# Nanobody replacements against Drosophila primo-2

The target was low molecular weight phosphotyrosine protein phosphatase 2 (primo-2) from Drosophila melanogaster.

Target sequence: MGKRSQKSSVLMVCVGNLCRSPIAEAVMRDLVARAGLQGEWHVESAGIEDWHSGHQPDERALNVLARHNIEYNGKARVLAPEDFLEFDYIFAMDLSNLAALRRMAPKGTTAKLLILGNFGLKPDERIIEDPYYDIGEASFEEIYRQCSIACRNFLKQARLKQIM

Starting nanobody, numbered sequentially rather than by an antibody scheme: EVQLVESGGGLVQPGGSLTLSCAASGSTFSIYALAWYRQAPGKKRELVAGITSGGRTRYMDSVKGRFTISRDNAKNSVYLQMNSLRAEDTAVYYCAAHTWSEPYSRLDYWGQGTLVTVSS

Predicted starting complex, target first:
């Protein structure tokens, strides 16, 4: 009989780890902290591509988080094969991300590969769209809204053990 | 440093086609994300289409199925094939390159713009 991990673990993934997944990570971490669950949950984010490794998030993502009183100090990193074995949940923002995750997953992957927006968002809002090429901060604020709903609903379902 | 020059704009009838080209000078074109933006009179500049260095594309909803963005790294060029043009596509079209050389944001390089007029 071995000791089991004491934390549930979540990895938020988008292409570059600059725009969507840092917001999702920050929102989830904040929800966990406000619920008093920081001893039970581990949250990170990563990118499918290594273009931005070591860089801070897009300034627009940081500005939106700051307006919602959420501090974020993470740096971009690329998804590694070990993540598929070490995280319980790996969240894609869109269908392209999910397809990439499935293609990259090594044999023996134990992580659940899921669309974040499937948790509590209406069907026409479930894809958290890539804002990289957008001008201004409006789409980043929408991403914050989507992530807030999805992370809250995911955490509720996970605590009720309703996630397959 | 990258300099971008658009070409291919002009007057076209509704339902017609145009190909916009953007030639880049300078080094390292292949590492940039490239995009076409447009600005109609009295409106904000908006993304039309983007393409990453790895070739993944994105389109605004109103142009999906009608416009195709592509890149040719050997020619340091990005293209926008515009089919089934409509009056509402009338705008100045700008080529842009996005970089990640600085931690607080990406450097944006913009072309001068090329006018597309769709008129019967």
């Amino acid at each position: 009989m071995g000791k089991r991990s004491q934390k549930s673990s979540v990895l938020m993934v988008c292409v570059g780890n600059l725009c969507r997944s840092p917001i999702a990570e920050a929102v989830m971490r904040d929800l966990v902290a406000r619920a008093g669950l920081q001893g039970e949950w581990h949250v990170e984010s990563a990118g499918i591509e290594d273009w931005h490794s070591g860089h801070q998030p897009d300034e627009r993502a940081l500005n939106v988080l700051a307006r919602h009183n959420i501090e974020y100090n993470g740096k971009a990193r690329v998804l590694a094969p070990e993540d598929f074995l070490e995280f319980d949940y790996i969240f894609a923002m869109d269908l392209s991300n999910l397809a990439a995750l499935r293609r990259m997953a090594p044999k023996g992957t134990t992580a659940k590969l899921l669309i974040l927006g499937n948790f509590g968002l209406k069907p026409d809002e479930r894809i958290i769209e890539d804002p990289y090429y957008d001008i201004g901060e409006a789409s980043f604020e929408e991403i914050y809204r989507q992530c807030s709903i999805a992370c809250r609903n995911f955490l509720k379902q996970a605590r009720l053990k309703q996630i397959m | 440093e990258v300099q971008l020059v658009e070409s291919g704009g002009g007057l076209v009838q509704p339902g017609g086609s145009l190909t916009l080209s953007c030639a880049a000078s300078g080094s390292t074109f292949s590492i940039y994300a490239l995009a076409w933006y447009r600005q109609a009179p009295g409106k904000k500049r908006e993304l039309v289409a983007g393409i990453t260095s790895g070739g993944r594309t994105r389109y605004m909803d109103s142009v999906k199925g009608r416009f195709t963005i592509s890149r040719d790294n050997a020619k340091n060029s990005v293209y926008l094939q515009m089919n089934s043009l409509r009056a509402e596509d009338t705008a100045v079209y700008y080529c842009a390159a996005h970089t990640w050389s600085e931690p607080y944001s990406r450097l944006d390089y913009w072309g001068q713009g090329t006018l597309v007029t769709v008129s019967s």

All structures and binding effects here were computed, not measured, and may be mistaken.

## The binder's CDR loops

Let's talk about I31S, A33F and S105G, the first two in CDR1 and the last in CDR3. Predicted binding was just as poor as for the starting nanobody, which remained the working design. Neither molecule could be placed reliably on the target, so there were no trustworthy contacts by which to judge the new aromatic ring.

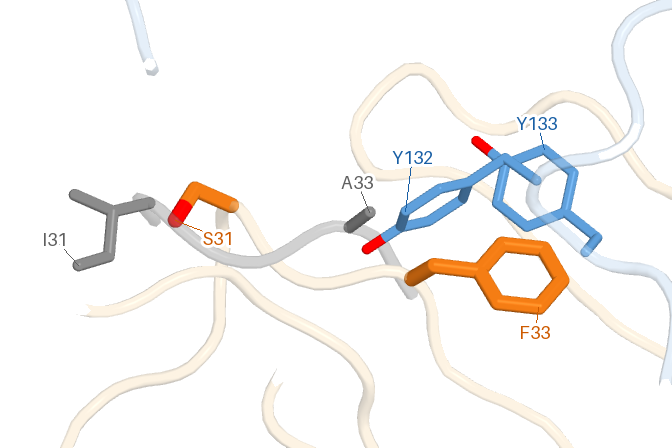
Binder replacements A33F and I31S, with old side chains in gray, new ones in orange, and target Tyr132 and Tyr133 in blue. In every panel, a dashed line is a polar contact in that particular model; the description keeps to bonds found in a majority of the models.

T52L and R58N in CDR2, together with W100S in CDR3, were expected to leave affinity equally poor. This mutant gave up a hydroxyl at one position, a positive charge at another and a large ring at the third. It still had no dependable binding mode and was set aside.

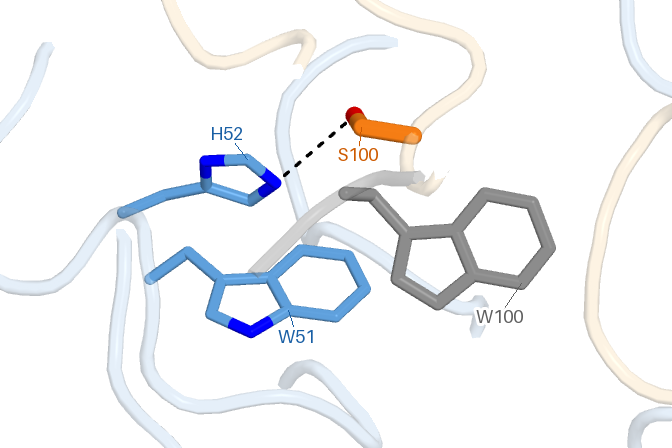
W100S with target Trp51 and His52, the old binder overlaid on the new pose.

Computationally, the binder carrying S53K, G54Y, R58N and Y104L bound as poorly as the working design. Adding bulk to CDR2, relocating a positive charge within it and swapping a CDR3 tyrosine for leucine left the placement uncertain. None of these replacements was kept.

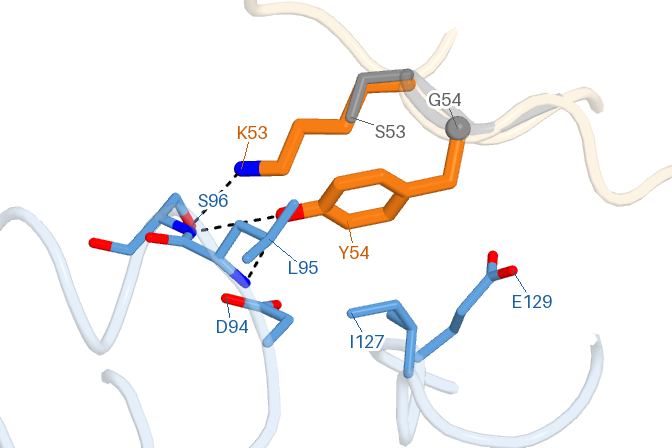
G54Y and S53K with target Asp94, Leu95, Ser96, Ile127 and Glu129, the old binder overlaid on the new pose.

## Binder position 33 and the surrounding loops

The variant with I31S, A33R, R58K and S105G was predicted to engage the target about as weakly as the start did. It nevertheless became the working design, so all four replacements were carried forward. With its position on the target still unresolved, its adoption was no evidence that the long, charged Arg33 had found a partner.

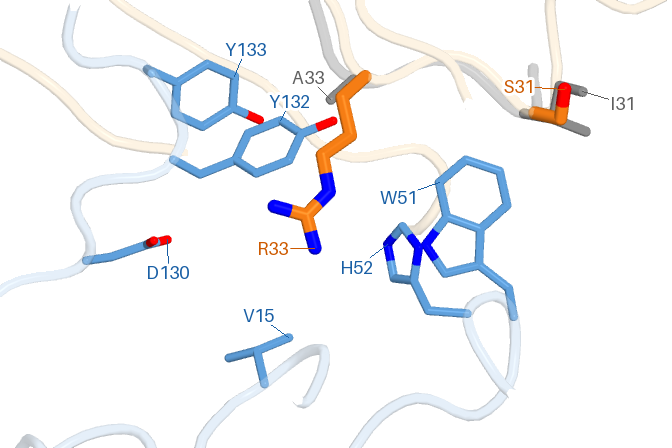
A33R and I31S with target Val15, Trp51, His52, Asp130, Tyr132 and Tyr133.

Next came S31M, R33F, H98W and E102T. They made no difference to the poor predicted binding, and the working design stayed. Methionine and aromatic rings offer surface to bury, but making CDR1 and CDR3 more hydrophobic in this way did not produce a credible complex.

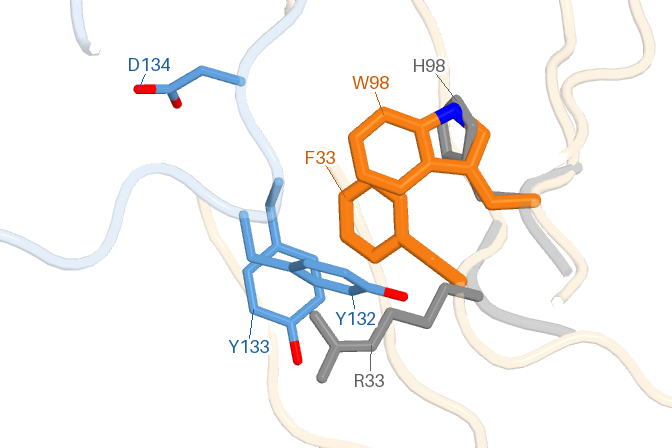
R33F and H98W with target Tyr132, Tyr133 and Asp134, the old binder overlaid on the new pose.

Y32N, R33Y and K58R in the binder were also expected to leave affinity at the same low level, and were dropped. Alanine, phenylalanine, arginine and tyrosine had now all occupied binder position 33, in different backgrounds, without giving an interface reliable enough to interpret.

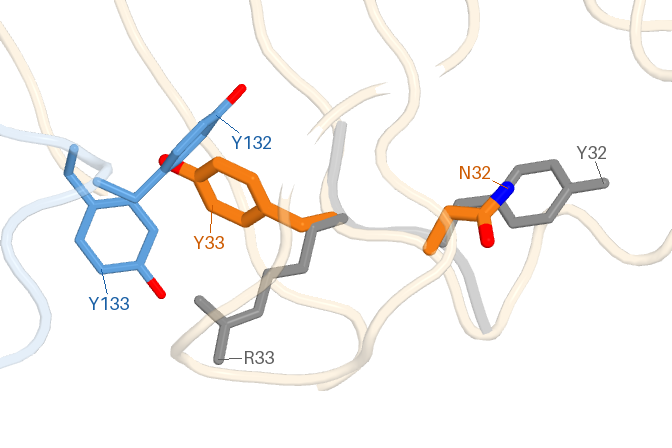
R33Y and Y32N with target Tyr132 and Tyr133, the old binder overlaid on the new pose.

In the calculations, the mutant carrying S31L, R33A, S53Y, K58R and Y104Q bound far more favorably than the working design, and it took over that role. For the first time there was a well-defined complex. Binder Ala33 sat against target Tyr133, and the new Tyr53 in CDR2 rested on target Trp51. Binder Arg58 lay against target Asp130 and Tyr133, forming a salt bridge with the aspartate and a hydrogen bond to its backbone. Binder Leu31 only grazed target Trp51, as Gln104 did target Gln56.

A small residue at 33 plausibly left room for the target's tyrosine, while Tyr53 offered a broad ring to the tryptophan. No single replacement could take the credit, though. Ala33 and Arg58 were both reversions to the starting sequence, so they had not been enough by themselves. What separated this design from the start was Leu31, Tyr53, Gln104 and the inherited Gly105.

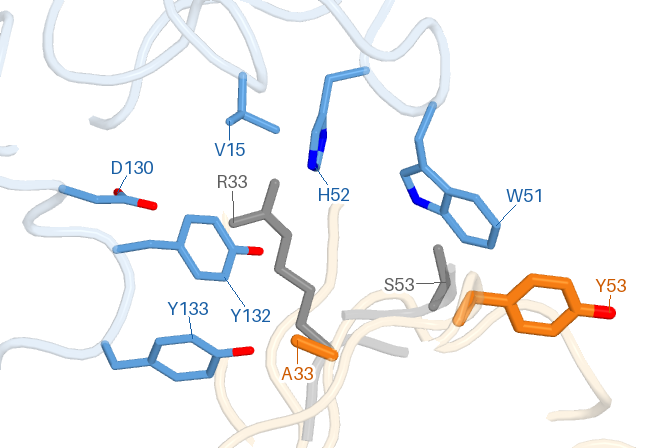
R33A and S53Y with target Val15, Trp51, His52, Asp130, Tyr132 and Tyr133.

## Binder positions 53, 58 and 104

The S30R, R58K and L107T variant was modelled as engaging the target about as strongly as the working design did, and was not adopted. Binder Lys58 kept the hydrogen bond to the backbone of target Asp130 and the contact with Tyr133, but lost the arginine's salt bridge and packing with Asp130. Binder position 30 skimmed target Trp51 with either side chain, and position 107 had no lasting contact before or after.

Elsewhere, binder Tyr53 stopped packing against target Trp51, while binder Trp100 settled against Trp51 and Gln56. Either the gains offset the losses, or the salt bridge had been contributing little.

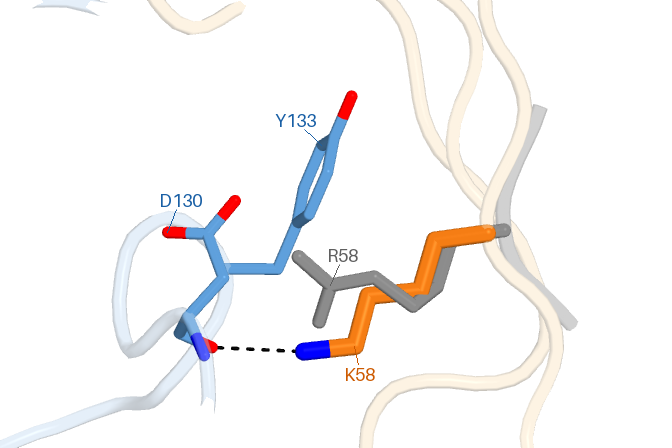
R58K with target Asp130 and Tyr133.

Then there was the combination of L31I, Y53H and Q104Y. It hurt predicted binding badly and was discarded. Binder His53 still lay against target Trp51, but Ile31 lost the leucine's faint touch on that ring, and Tyr104 brushed target Glu59 where glutamine had brushed Gln56. The larger change was at an unedited residue: binder Tyr32 lost its hydrogen bond to target Glu49 and its packing against Trp51 and His52. A new contact between binder Ala33 and target Tyr132 evidently did not compensate. Disturbance of Tyr32 was a likely cause, although the responsible replacement could not be singled out.

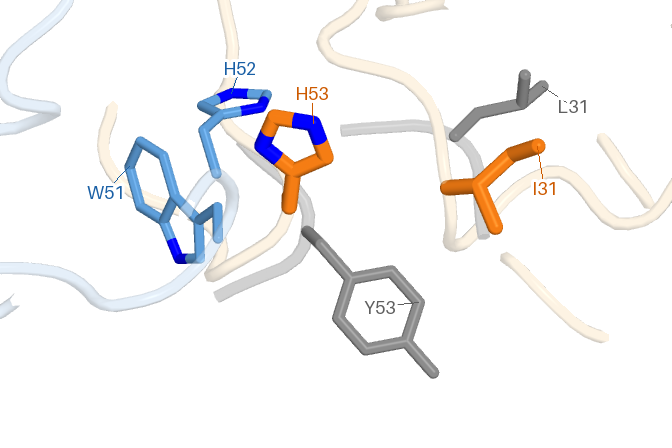
Y53H and L31I with target Trp51 and His52.

S30R, R58K, Q104S and L107T together were expected to raise affinity slightly, and this mutant became the working design. As before, binder Lys58 held the backbone of target Asp130 and lay against Tyr133 without the salt bridge, Arg30 skimmed target Trp51, and Thr107 made no regular contact. Ser104 gave up the glutamine's marginal touch on target Gln56.

Only Q104S distinguished this mutant from the earlier neutral one, which pointed to serine as the source of the small gain in this background. Serine had no steady partner on the target, so the effect was probably indirect. Consistent with that, binder Tyr53 did not lose its packing against target Trp51 this time.

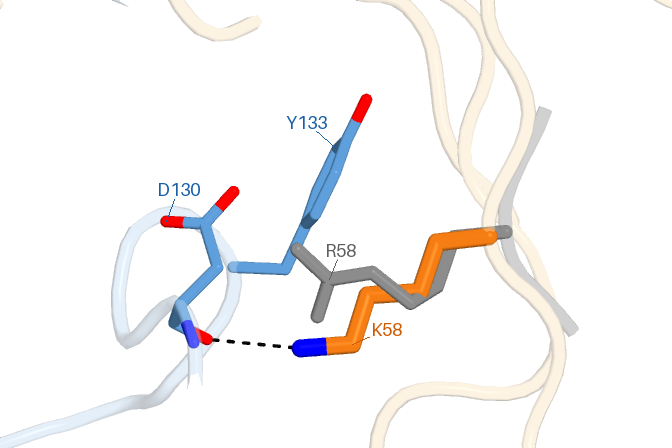
R58K with target Asp130 and Tyr133.

## CDR1 and CDR2 around target Glu49 and Trp51

Computationally, the binder carrying R30E and T52M bound far less favorably than the working design, which was retained. Binder Glu30 lost the arginine's light contact with target Trp51. Binder Thr52 had only just reached target Glu49 and Tyr133, whereas the longer methionine leaned on Trp51.

Again the contacts of binder Tyr32 changed. It lost its hydrogen bond to target Glu49 and its packing against Tyr132, instead bonding to the backbone of Trp51 and lying against His55. Binder Arg56 gained a hydrogen bond to target Ser96, while framework Trp110 came off target Ile135. Such scattered changes suggested that the nanobody had shifted into a poorer fit, whether through the charge reversal, the added bulk or both.

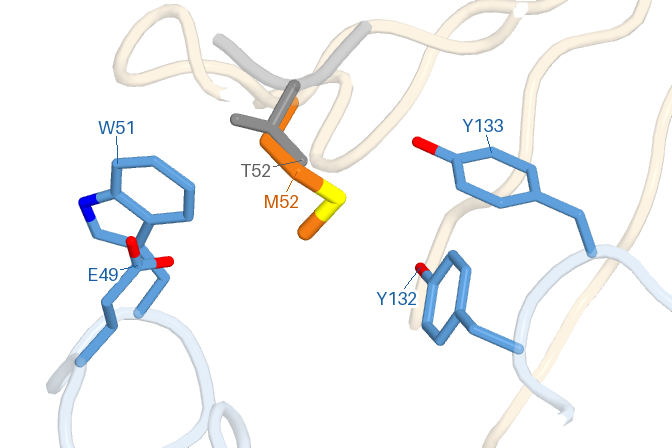
T52M with target Glu49, Trp51, Tyr132 and Tyr133.

The F29V, L31F and G54S variant was predicted to engage the target less strongly than the working design did, and was not kept. None of the three old residues had a persistent target contact in the working design. Afterwards Val29 still had none, Phe31 grazed target Trp51, and Ser54 grazed target Glu49. These contacts did not explain the loss. One possibility was that Phe29 supported CDR1 from within, as it often does in nanobodies.

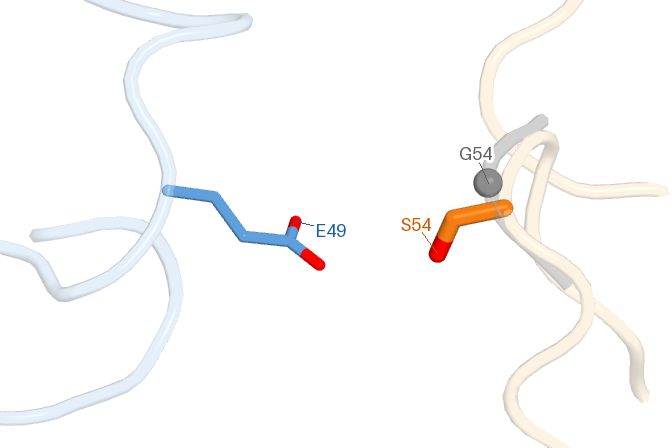
G54S with target Glu49.

Now take L31I with G54A. This pair left predicted binding about the same, and the working design stood. Binder Ile31 picked up a faint contact with target Trp51, while Ala54, like the glycine, had no steady partner. Position 54 therefore did not seem to require glycine. The tolerance of Ile31 also made Y53H or Q104Y the likelier culprit in their shared mutant, though the backgrounds differed.

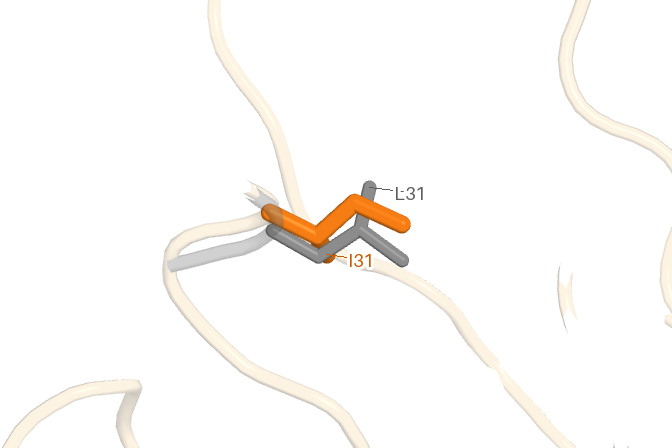
L31I in the binder, with no target residue near enough to be drawn.

G50F and R56W, both in CDR2, were expected to lower affinity sharply and were rejected. In the working design, binder Gly50 lightly touched target Tyr133, and Arg56 lay against target Val15 while forming a salt bridge with Glu49. The mutant could no longer be placed with any certainty. Phenylalanine may have filled space that Tyr133 needed, and tryptophan could not supply the arginine's charge. Either might have accounted for the result.

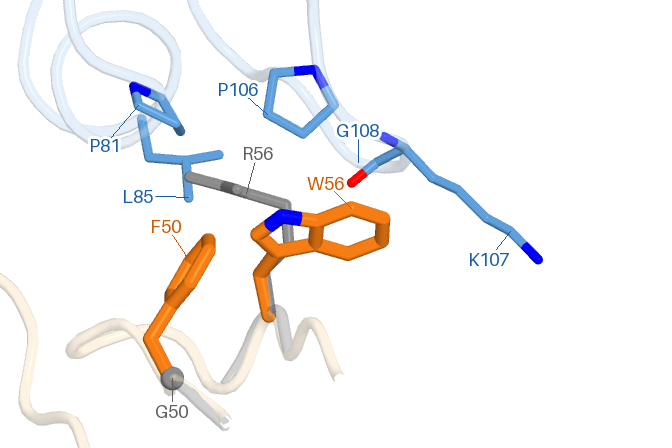
R56W and G50F with target Pro81, Leu85, Pro106, Lys107 and Gly108, the old binder overlaid on the new pose.

## The interface as a whole

The best design overall was the mutant that introduced S30R, R58K, Q104S and L107T. Relative to the start, it carried S30R, I31L, S53Y, R58K, Y104S, S105G and L107T. It was predicted to bind far better, through a confidently modelled interface.

Final sequence: EVQLVESGGGLVQPGGSLTLSCAASGSTFRLYALAWYRQAPGKKRELVAGITYGGRTKYMDSVKGRFTISRDNAKNSVYLQMNSLRAEDTAVYYCAAHTWSEPSGRTDYWGQGTLVTVSS

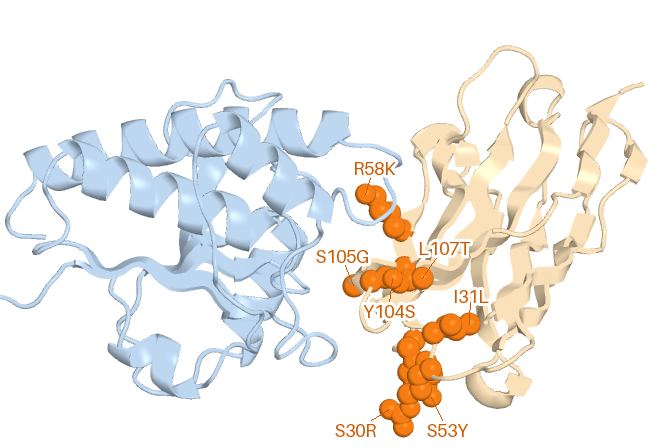
The whole final complex, with the target in pale blue, the binder in pale orange and side chains that differ from the start as orange spheres.

The predictions favored a binder that wrapped the target loop bearing Tyr132, Tyr133 and Ile135, largely using residues present from the start. Target Tyr133 lay against the binder's small Ala33 and Ala35 and its larger Tyr37, Leu47, Lys58 and His98, with hydrogen bonds from Tyr37 and the backbone of Ile51. Framework Tyr37, Arg45 and Trp110 covered target Ile135. Many of these positions were never varied, so their roles rested on the modelled structure alone.

Aromatic and basic side chains carried the rest. Binder Tyr32 hydrogen-bonded to target Glu49 while touching Trp51, His52 and Tyr132, and Trp100 met target His55 and Gln56. Binder Arg56 paired with target Glu49, and Arg106 paired with target Asp58 and contacted Tyr132, despite the nearby positive charge of target Arg60. At binder position 58, either lysine or arginine reached the backbone of target Asp130.

On balance, the predictions favored small residues at binder positions 33, 35 and 50, aromatic rings at 32 and 100, and positive side chains at 56, 58 and 106, with more tentative support for Tyr53 and Ser104. They disfavored combinations that added bulk at 50 or 52, removed Arg56 or Phe29, or pulled Tyr32 away from target Glu49, even when new contacts appeared elsewhere.